The starting design was a 120-residue nanobody (VHH) that sat against a largely helical face of a bacterial carrier domain-containing protein.

Target sequence: MTNFEKIALLEEMMELGEGSLSEETVLADIEEWDSMAALSLIFLMSENFGKELKGPQIRKLKTIKDIIDIMV

Starting nanobody sequence: QVQLQESGGGLVQPGGSLRLSCTASESFKRILRFGWYRQISGKERELVARIRLGGIKADYSDSVKGRFTITRDNTKNTVYLQMNSLKRGDTAVYYCNAKEVRETGYRDIWGQGTQVTVSS

Backbone model:
């Protein structure tokens, strides 16, 4: 799965416009990155990538690149 | 490109229930969202229900809220529409839709449609 496809998944998850995110985007600067988005990410990682994402791991995420790097 | 196949349509009395199924030819890995649309005779196709990646919240049209439920089962590559308390006004062809992402961009994928008829 390419970084373009991974970014598209994150944009849809947070209901953002196509092309609104980049690898360098800081999560703290995204209004839509809230507790609901974090919960959605947990489901996405489990259902689409077979990975259990836990709270401490979520707190370490700072950029979109950090999320892309675990979407494997 | 993923392909969609609907099933579960049919004839049902007012107040009855039906469960529509939409099976995808591939896993949901690149599917951004699923939707059920319907086309009432003489009208344009309209959104009924939509579920996005992450699965936490679904959107429903006002006319079906509280009566219809969209769910998905990634292990079966299947999306469902549970339709309860059916009314004559729900008579339509129901279409499954998926928005897919690939390297080359986005695609809307449509099933062939399944007829739901609510009549006594």
């Amino acid at each position: 799965m390419t970084n373009f496809e991974k970014i598209a998944l994150l944009e849809e998850m947070m209901e953002l416009g196509e092309g609104s995110l980049s690898e360098e985007t800081v999560l703290a600067d995204i209004e839509e990155w809230d507790s609901m988005a974090a919960l959605s990410l947990i489901f996405l990682m489990s259902e689409n990538f077979g990975k259990e994402l836990k709270g401490p791991q979520i707190r370490k995420l700072k950029t979109i690149k950090d999320i892309i790097d675990i979407m494997v | 490109q993923v392909q969609l196949q609907e099933s579960g349509g049919g004839l049902v009395q007012p107040g009855g229930s039906l469960r529509l199924s939409c099976t995808a030819s591939e896993s949901f890995k690149r599917i951004l969202r699923f939707g059920w649309y319907r086309q009432i005779s003489g009208k344009e196709r309209e959104l009924v229900a939509r579920i996005r990646l992450g699965g936490i919240k679904a959107d429903y049209s006002d006319s079906v809220k509280g009566r219809f439920t969209i769910t998905r089962d990634n292990t079966k590559n299947t999306v469902y529409l549970q339709m309860n308390s059916l009314k004559r006004g729900d008579t339509a062809v129901y279409y499954c839709n998926a928005k897919e992402v690939r390297e080359t961009g986005y695609r809307d994928i449509w099933g062939q449609g399944t007829q739901v008829t609510v009549s006594s």

All structures and changes in binding were computed, and none was checked by experiment. Residues are numbered sequentially along each chain, not by an antibody scheme.

In the binder's CDR1, Leu32 rested on target Ala8, Leu9 and Glu12, and Lys29 lay against Met1. In CDR2, Leu53 met target Leu9 and Leu44, while Ile56 covered Leu39, Ser40 and Phe43. In CDR3, Val101 and Tyr106 shared target Phe4 and Ala8, and Glu103 lay by Thr2 and Glu5. Salt bridges joined binder Arg30 to target Glu5, Arg33 and Arg52 to Glu12, Lys99 to Glu18, and framework Arg72 to Glu47.

In round 1, R30D/G54S weakened predicted binding and was dropped. Binder Arg30 had paired with target Glu5, and Gly54 had grazed target Ser40, Phe43 and Leu44. The variant could not be placed reliably. Aspartate may have repelled Glu5, or serine may have crowded the helix, but the two effects were not separated.

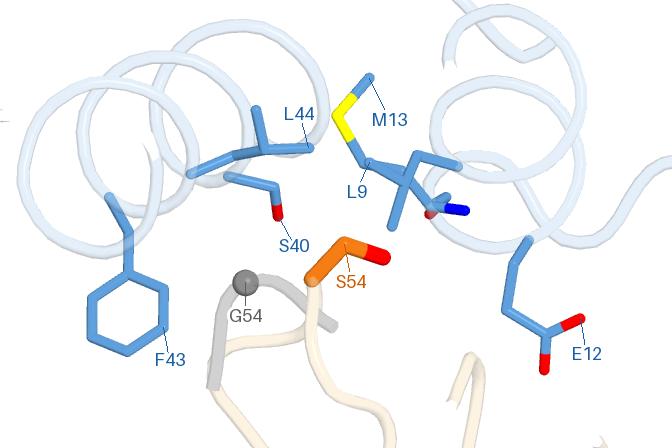
G54S is shown with the old residue in gray, the new side chain in orange, and target Leu9, Glu12, Met13, Ser40, Phe43 and Leu44 in blue. Only one of the repeated predictions is pictured each time, with dashes for its possible hydrogen bonds; a bond that most other predictions lack is treated as absent in the text.

Round 2 tested L53W. Relative to the working design, still the starting sequence, predicted affinity was neither raised nor lowered, and leucine stayed. Tryptophan left target Leu9 and Leu44 to lie against Glu47 and Asn48, hydrogen-bonding to the latter, while binder Arg72 lost its salt bridge to Glu47. The gains and losses may have cancelled.

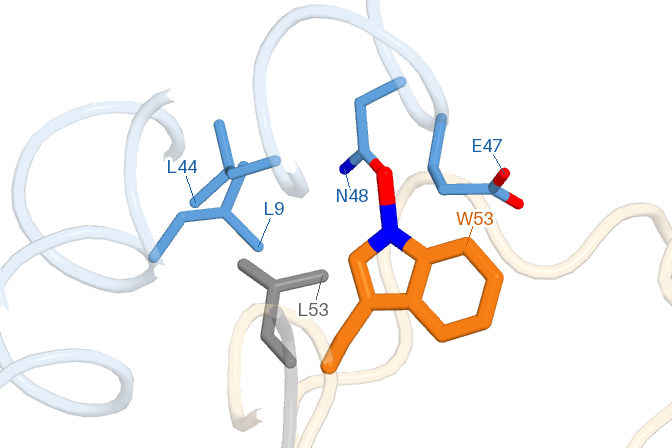
L53W is shown with target Leu9, Leu44, Glu47 and Asn48.

The L32F variant of round 3 was predicted to bind far less avidly than the working design and was rejected. Binder Leu32 had fitted against target Ala8, Leu9 and Glu12, which lie together on one side of a helix. No dependable model emerged for phenylalanine, whose larger, rigid ring may not have fitted there.

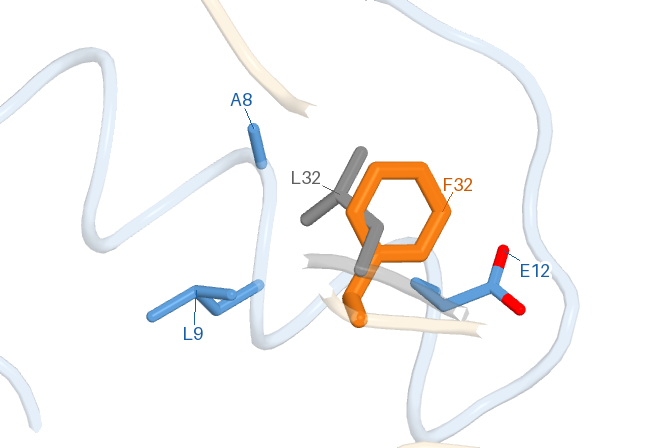
L32F is shown with target Ala8, Leu9 and Glu12.

With K99R/R102E in place in round 4, the binder was expected to hold the target about as before, and the pair was not kept. Arg99 preserved the salt bridge to target Glu18. Binder residue 102 remained peripheral, brushing target Phe4 and Glu5 as arginine and only Glu5 as glutamate, which may explain why reversing its charge was tolerated. Binder Ile56 lost contact with target Phe43.

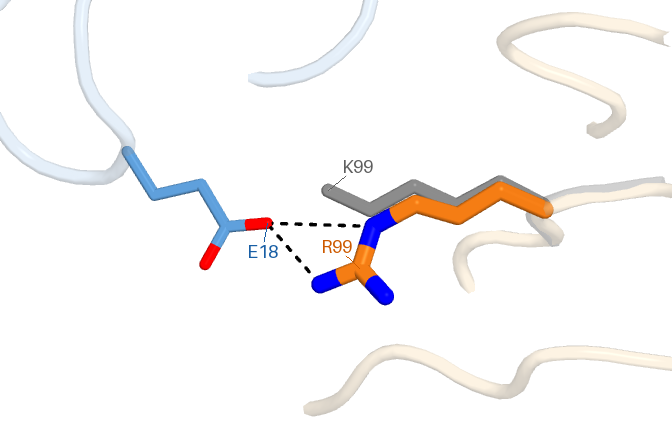
K99R is shown with target Glu18.

In round 5, L53F had no appreciable effect on predicted binding, so leucine again remained. Phenylalanine exchanged target Leu9 and Leu44 for Asn48, and the bridge from binder Arg72 to target Glu47 disappeared. Both aromatic replacements thus seemed to settle beside the hydrophobic patch that leucine had occupied.

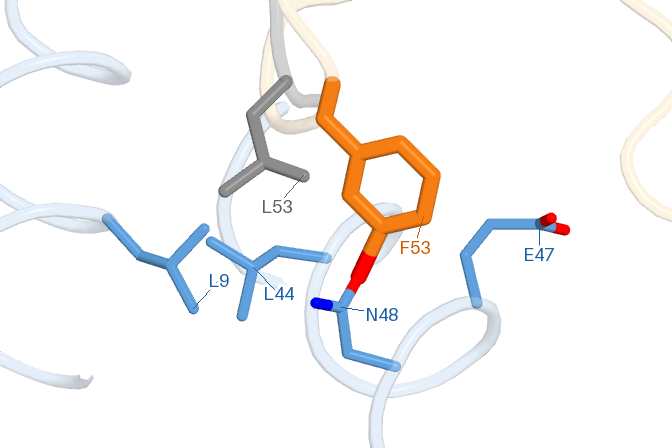
L53F is shown with target Leu9, Leu44, Glu47 and Asn48.

Round 6 examined Y106L. Computed affinity fell far below that of the working design, and tyrosine was retained. Its ring had lain across target Phe4, Ala8 and Glu18. The variant's position was uncertain, but leucine plausibly lacked the broad, flat surface needed to span those residues.

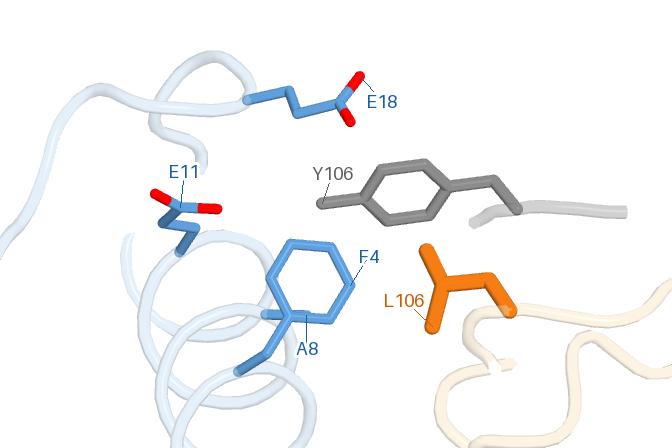
Y106L is shown with target Phe4, Ala8, Glu11 and Glu18.

The I56T/Y106F variant of round 7 was expected to bind less avidly than the working design and was set aside. It gave no trustworthy arrangement on the target. Threonine put a smaller, polar side chain where isoleucine had met target Leu39, Ser40 and Phe43, while phenylalanine kept the ring at binder position 106 but removed its hydroxyl. Either replacement, or both, could have caused the loss.

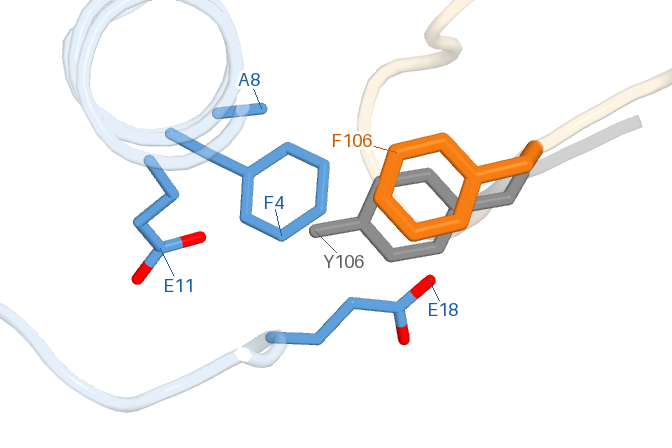
Y106F is shown with target Phe4, Ala8, Glu11 and Glu18.

Once K29A was introduced in round 8, modelled binding stayed much as before, and the replacement was not carried forward. Lysine had leaned on target Met1, whereas alanine made a backbone hydrogen bond to target Asn48. The long, charged side chain therefore appeared dispensable.

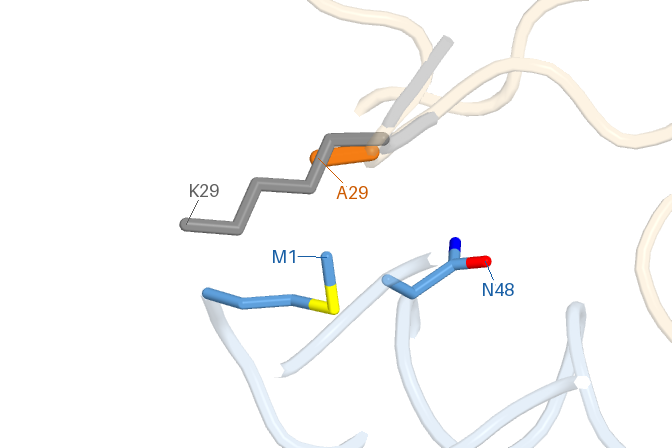
K29A is shown with target Met1 and Asn48.

In round 9, L32V weakened predicted binding and was discarded. The complex was too uncertain for its contacts to be read. Valine is shorter than leucine and may have covered target Ala8, Leu9 and Glu12 less fully. Together with the phenylalanine result, this suggested a site sensitive to size and shape.

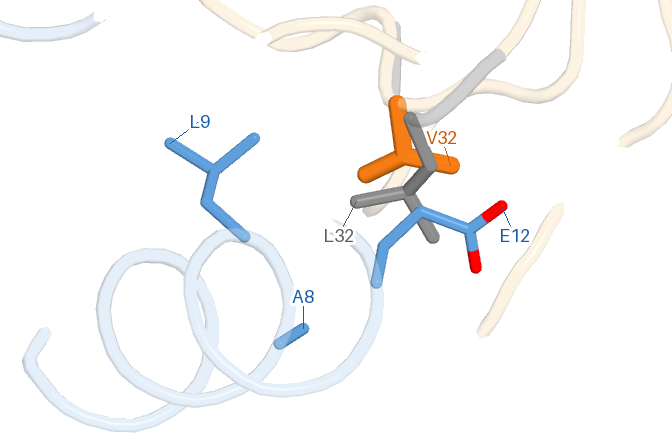
L32V is shown with target Ala8, Leu9 and Glu12.

Round 10 tested E103D. Predicted affinity was raised, and this variant became the working design. Aspartate kept the backbone hydrogen bond to target Glu5 but gave up contact with Thr2, and binder Arg30 gained contact with target Met1. The new carboxylate also lay near that of Glu5, which would ordinarily be unfavorable, so the contacts did not clearly explain the gain.

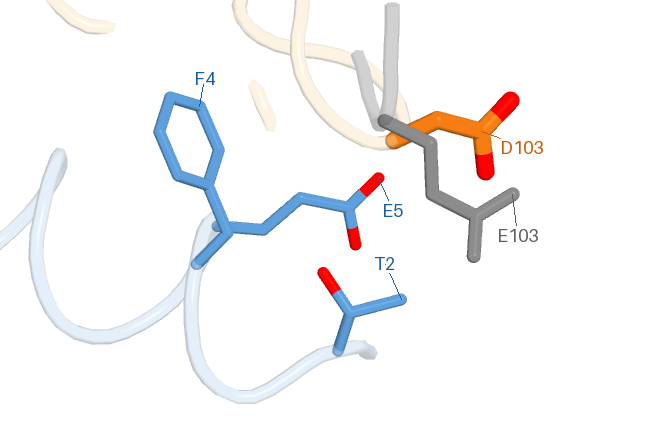
E103D is shown with target Thr2, Phe4 and Glu5.

The R30E/R52I variant of round 11 was predicted to bind less avidly than the new working design and was not kept. Binder Arg30 had touched target Met1 and paired with Glu5, whereas Glu30 set a like charge beside Glu5. Binder residue 52 shifted from target Glu15 to Glu12.

Elsewhere, binder Leu53 lost target Leu9 and Leu44, and binder Asp59 approached the similarly charged target Glu15. New bonds from binder Lys99 to target Glu12 and from Tyr106 to Glu11 evidently did not compensate. Repulsion at position 30 would fit this round and round 1, although neither isolated it.

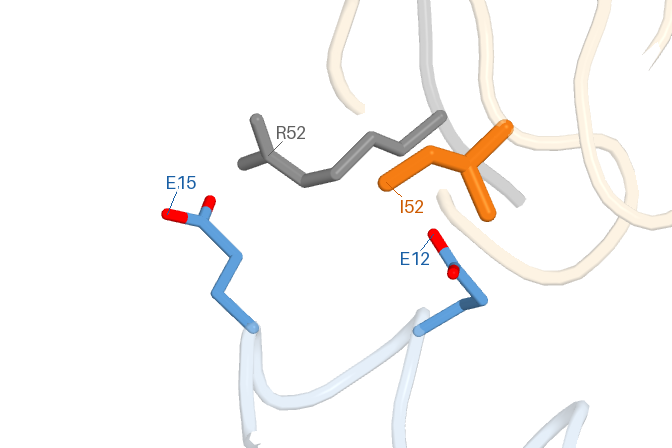
R52I is shown with target Glu12 and Glu15.

When L32V was made again in round 12, now alongside Asp103, the binder was modelled to hold the target more loosely, and leucine stayed. Valine still met target Leu9 and Glu12 but no longer reached Ala8, and binder Arg30 lost target Met1. This supported the inference that valine was too short for the site.

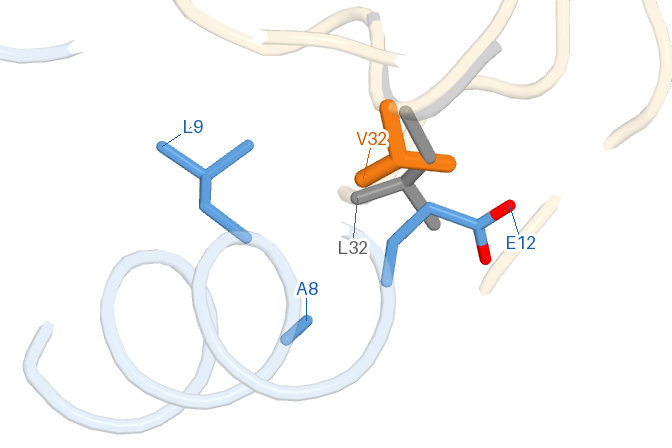
L32V is shown with target Ala8, Leu9 and Glu12.

In round 13, R52H left predicted binding essentially unchanged and was not adopted. In the working design, arginine had lain against target Glu15. Histidine instead hydrogen-bonded to target Glu12, while binder Lys57 formed a salt bridge with Glu15 and binder Leu53 gained contact with Glu12. Neighboring residues seemed able to share the work of engaging this acidic patch.

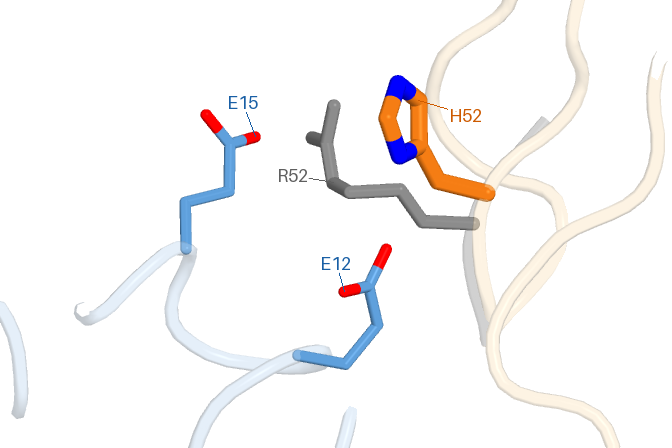
R52H is shown with target Glu12 and Glu15.

Round 14 combined K99R/D103G. Computed affinity rose relative to the working design, and both replacements were carried forward. Arg99 paired with target Glu18 as lysine had. Gly103 kept the backbone hydrogen bond to target Glu5 without placing a negative charge beside it, although binder Arg30 lost target Met1. Relief of repulsion was a plausible cause, especially as K99R had been part of a neutral pair in round 4, but neither replacement was tested alone.

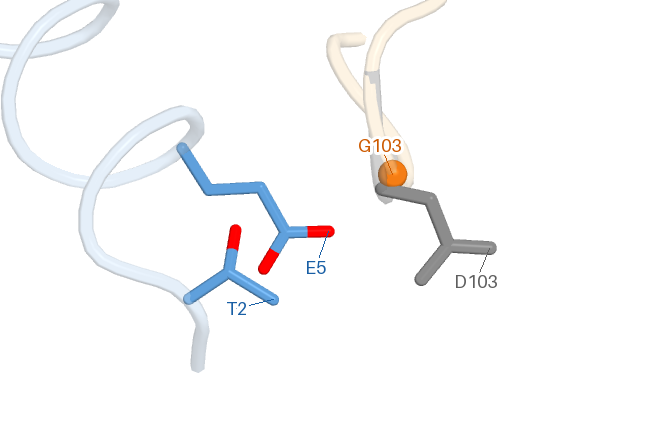
D103G is shown with target Thr2 and Glu5.

The L53V variant of round 15 was predicted to bind far more avidly than the working design and took its place. Valine retained leucine's contacts with target Leu9 and Leu44 and added Glu12 and Met13. Its compact, branched side chain probably nestled more closely between the target helices, in the patch that tryptophan and phenylalanine had vacated.

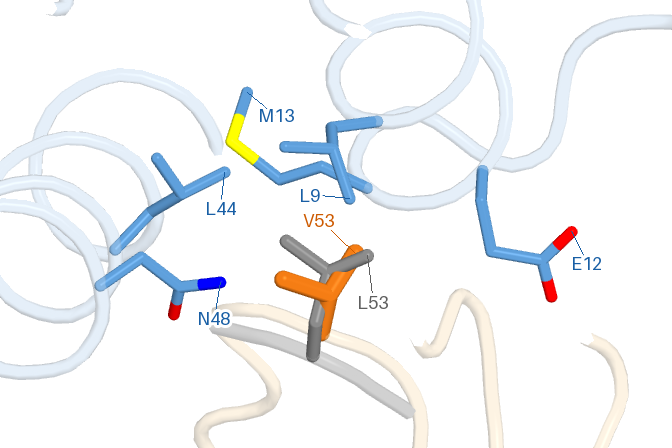
L53V is shown with target Leu9, Glu12, Met13, Leu44 and Asn48.

With R33H in place in round 16, the binder was expected to bind about as before, so arginine was retained. Histidine stayed against target Glu12 and exchanged the salt bridge for a hydrogen bond. A polar partner for this glutamate appeared sufficient, even without a full positive charge.

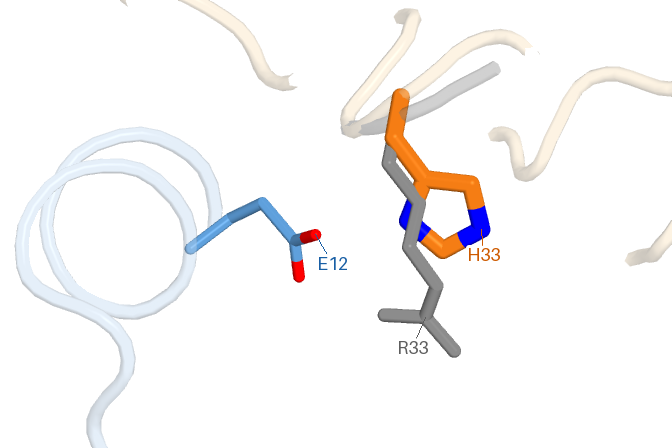
R33H is shown with target Glu12.

The best design overall was that of round 15, which carried L53V/K99R/E103G relative to the start. Its predicted binding was far stronger than that of the starting design, and its interface was modelled with confidence.

Final nanobody sequence: QVQLQESGGGLVQPGGSLRLSCTASESFKRILRFGWYRQISGKERELVARIRVGGIKADYSDSVKGRFTITRDNTKNTVYLQMNSLKRGDTAVYYCNAREVRGTGYRDIWGQGTQVTVSS

In this complex, binder Arg52 formed salt bridges with target Glu12 and Glu15, the Gly54 backbone hydrogen-bonded to target Ser40, and Ile56 extended to target Met36. Binder Thr104 touched target Phe4, and the framework no longer engaged target Glu47.

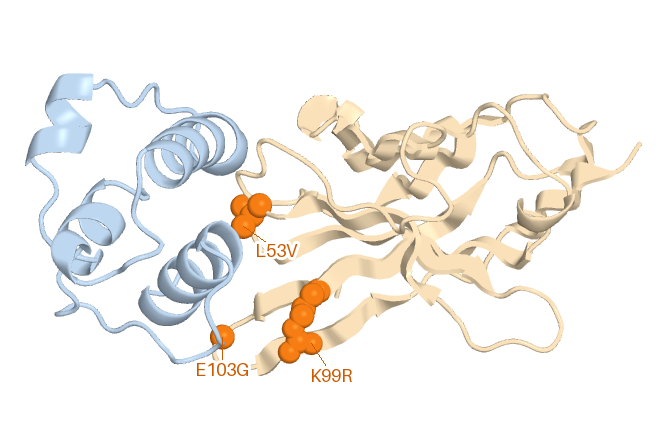
The whole final complex is shown with the target in pale blue, the binder in pale orange, and side chains that differ from the start as orange spheres.

Overall, the predictions favored closely fitted hydrophobic side chains bordered by partners for the target's glutamates. Binder position 32 was best served by leucine against target Ala8, Leu9 and Glu12, with both valine and phenylalanine to be avoided. Position 53 favored compact valine against target Leu9, Met13 and Leu44, and aromatic bulk brought no benefit. Position 106 favored tyrosine over leucine on target Phe4 and Ala8. Binder Ile56 and Val101 completed the hydrophobic surface, although the former was changed only in a pair and the latter never.

Around this core, the predictions favored basic or hydrogen-bonding side chains on the binder: arginine at 30 for target Glu5, arginine or histidine at 33 and 52 near Glu12 and Glu15, and arginine or lysine at 99 for Glu18. Binder position 103 bonded through its backbone and appeared to do better as its side chain shrank, while 29 and 102 tolerated the replacements tried. An acid at binder position 30, facing target Glu5, seemed best avoided, though that evidence came only from paired replacements.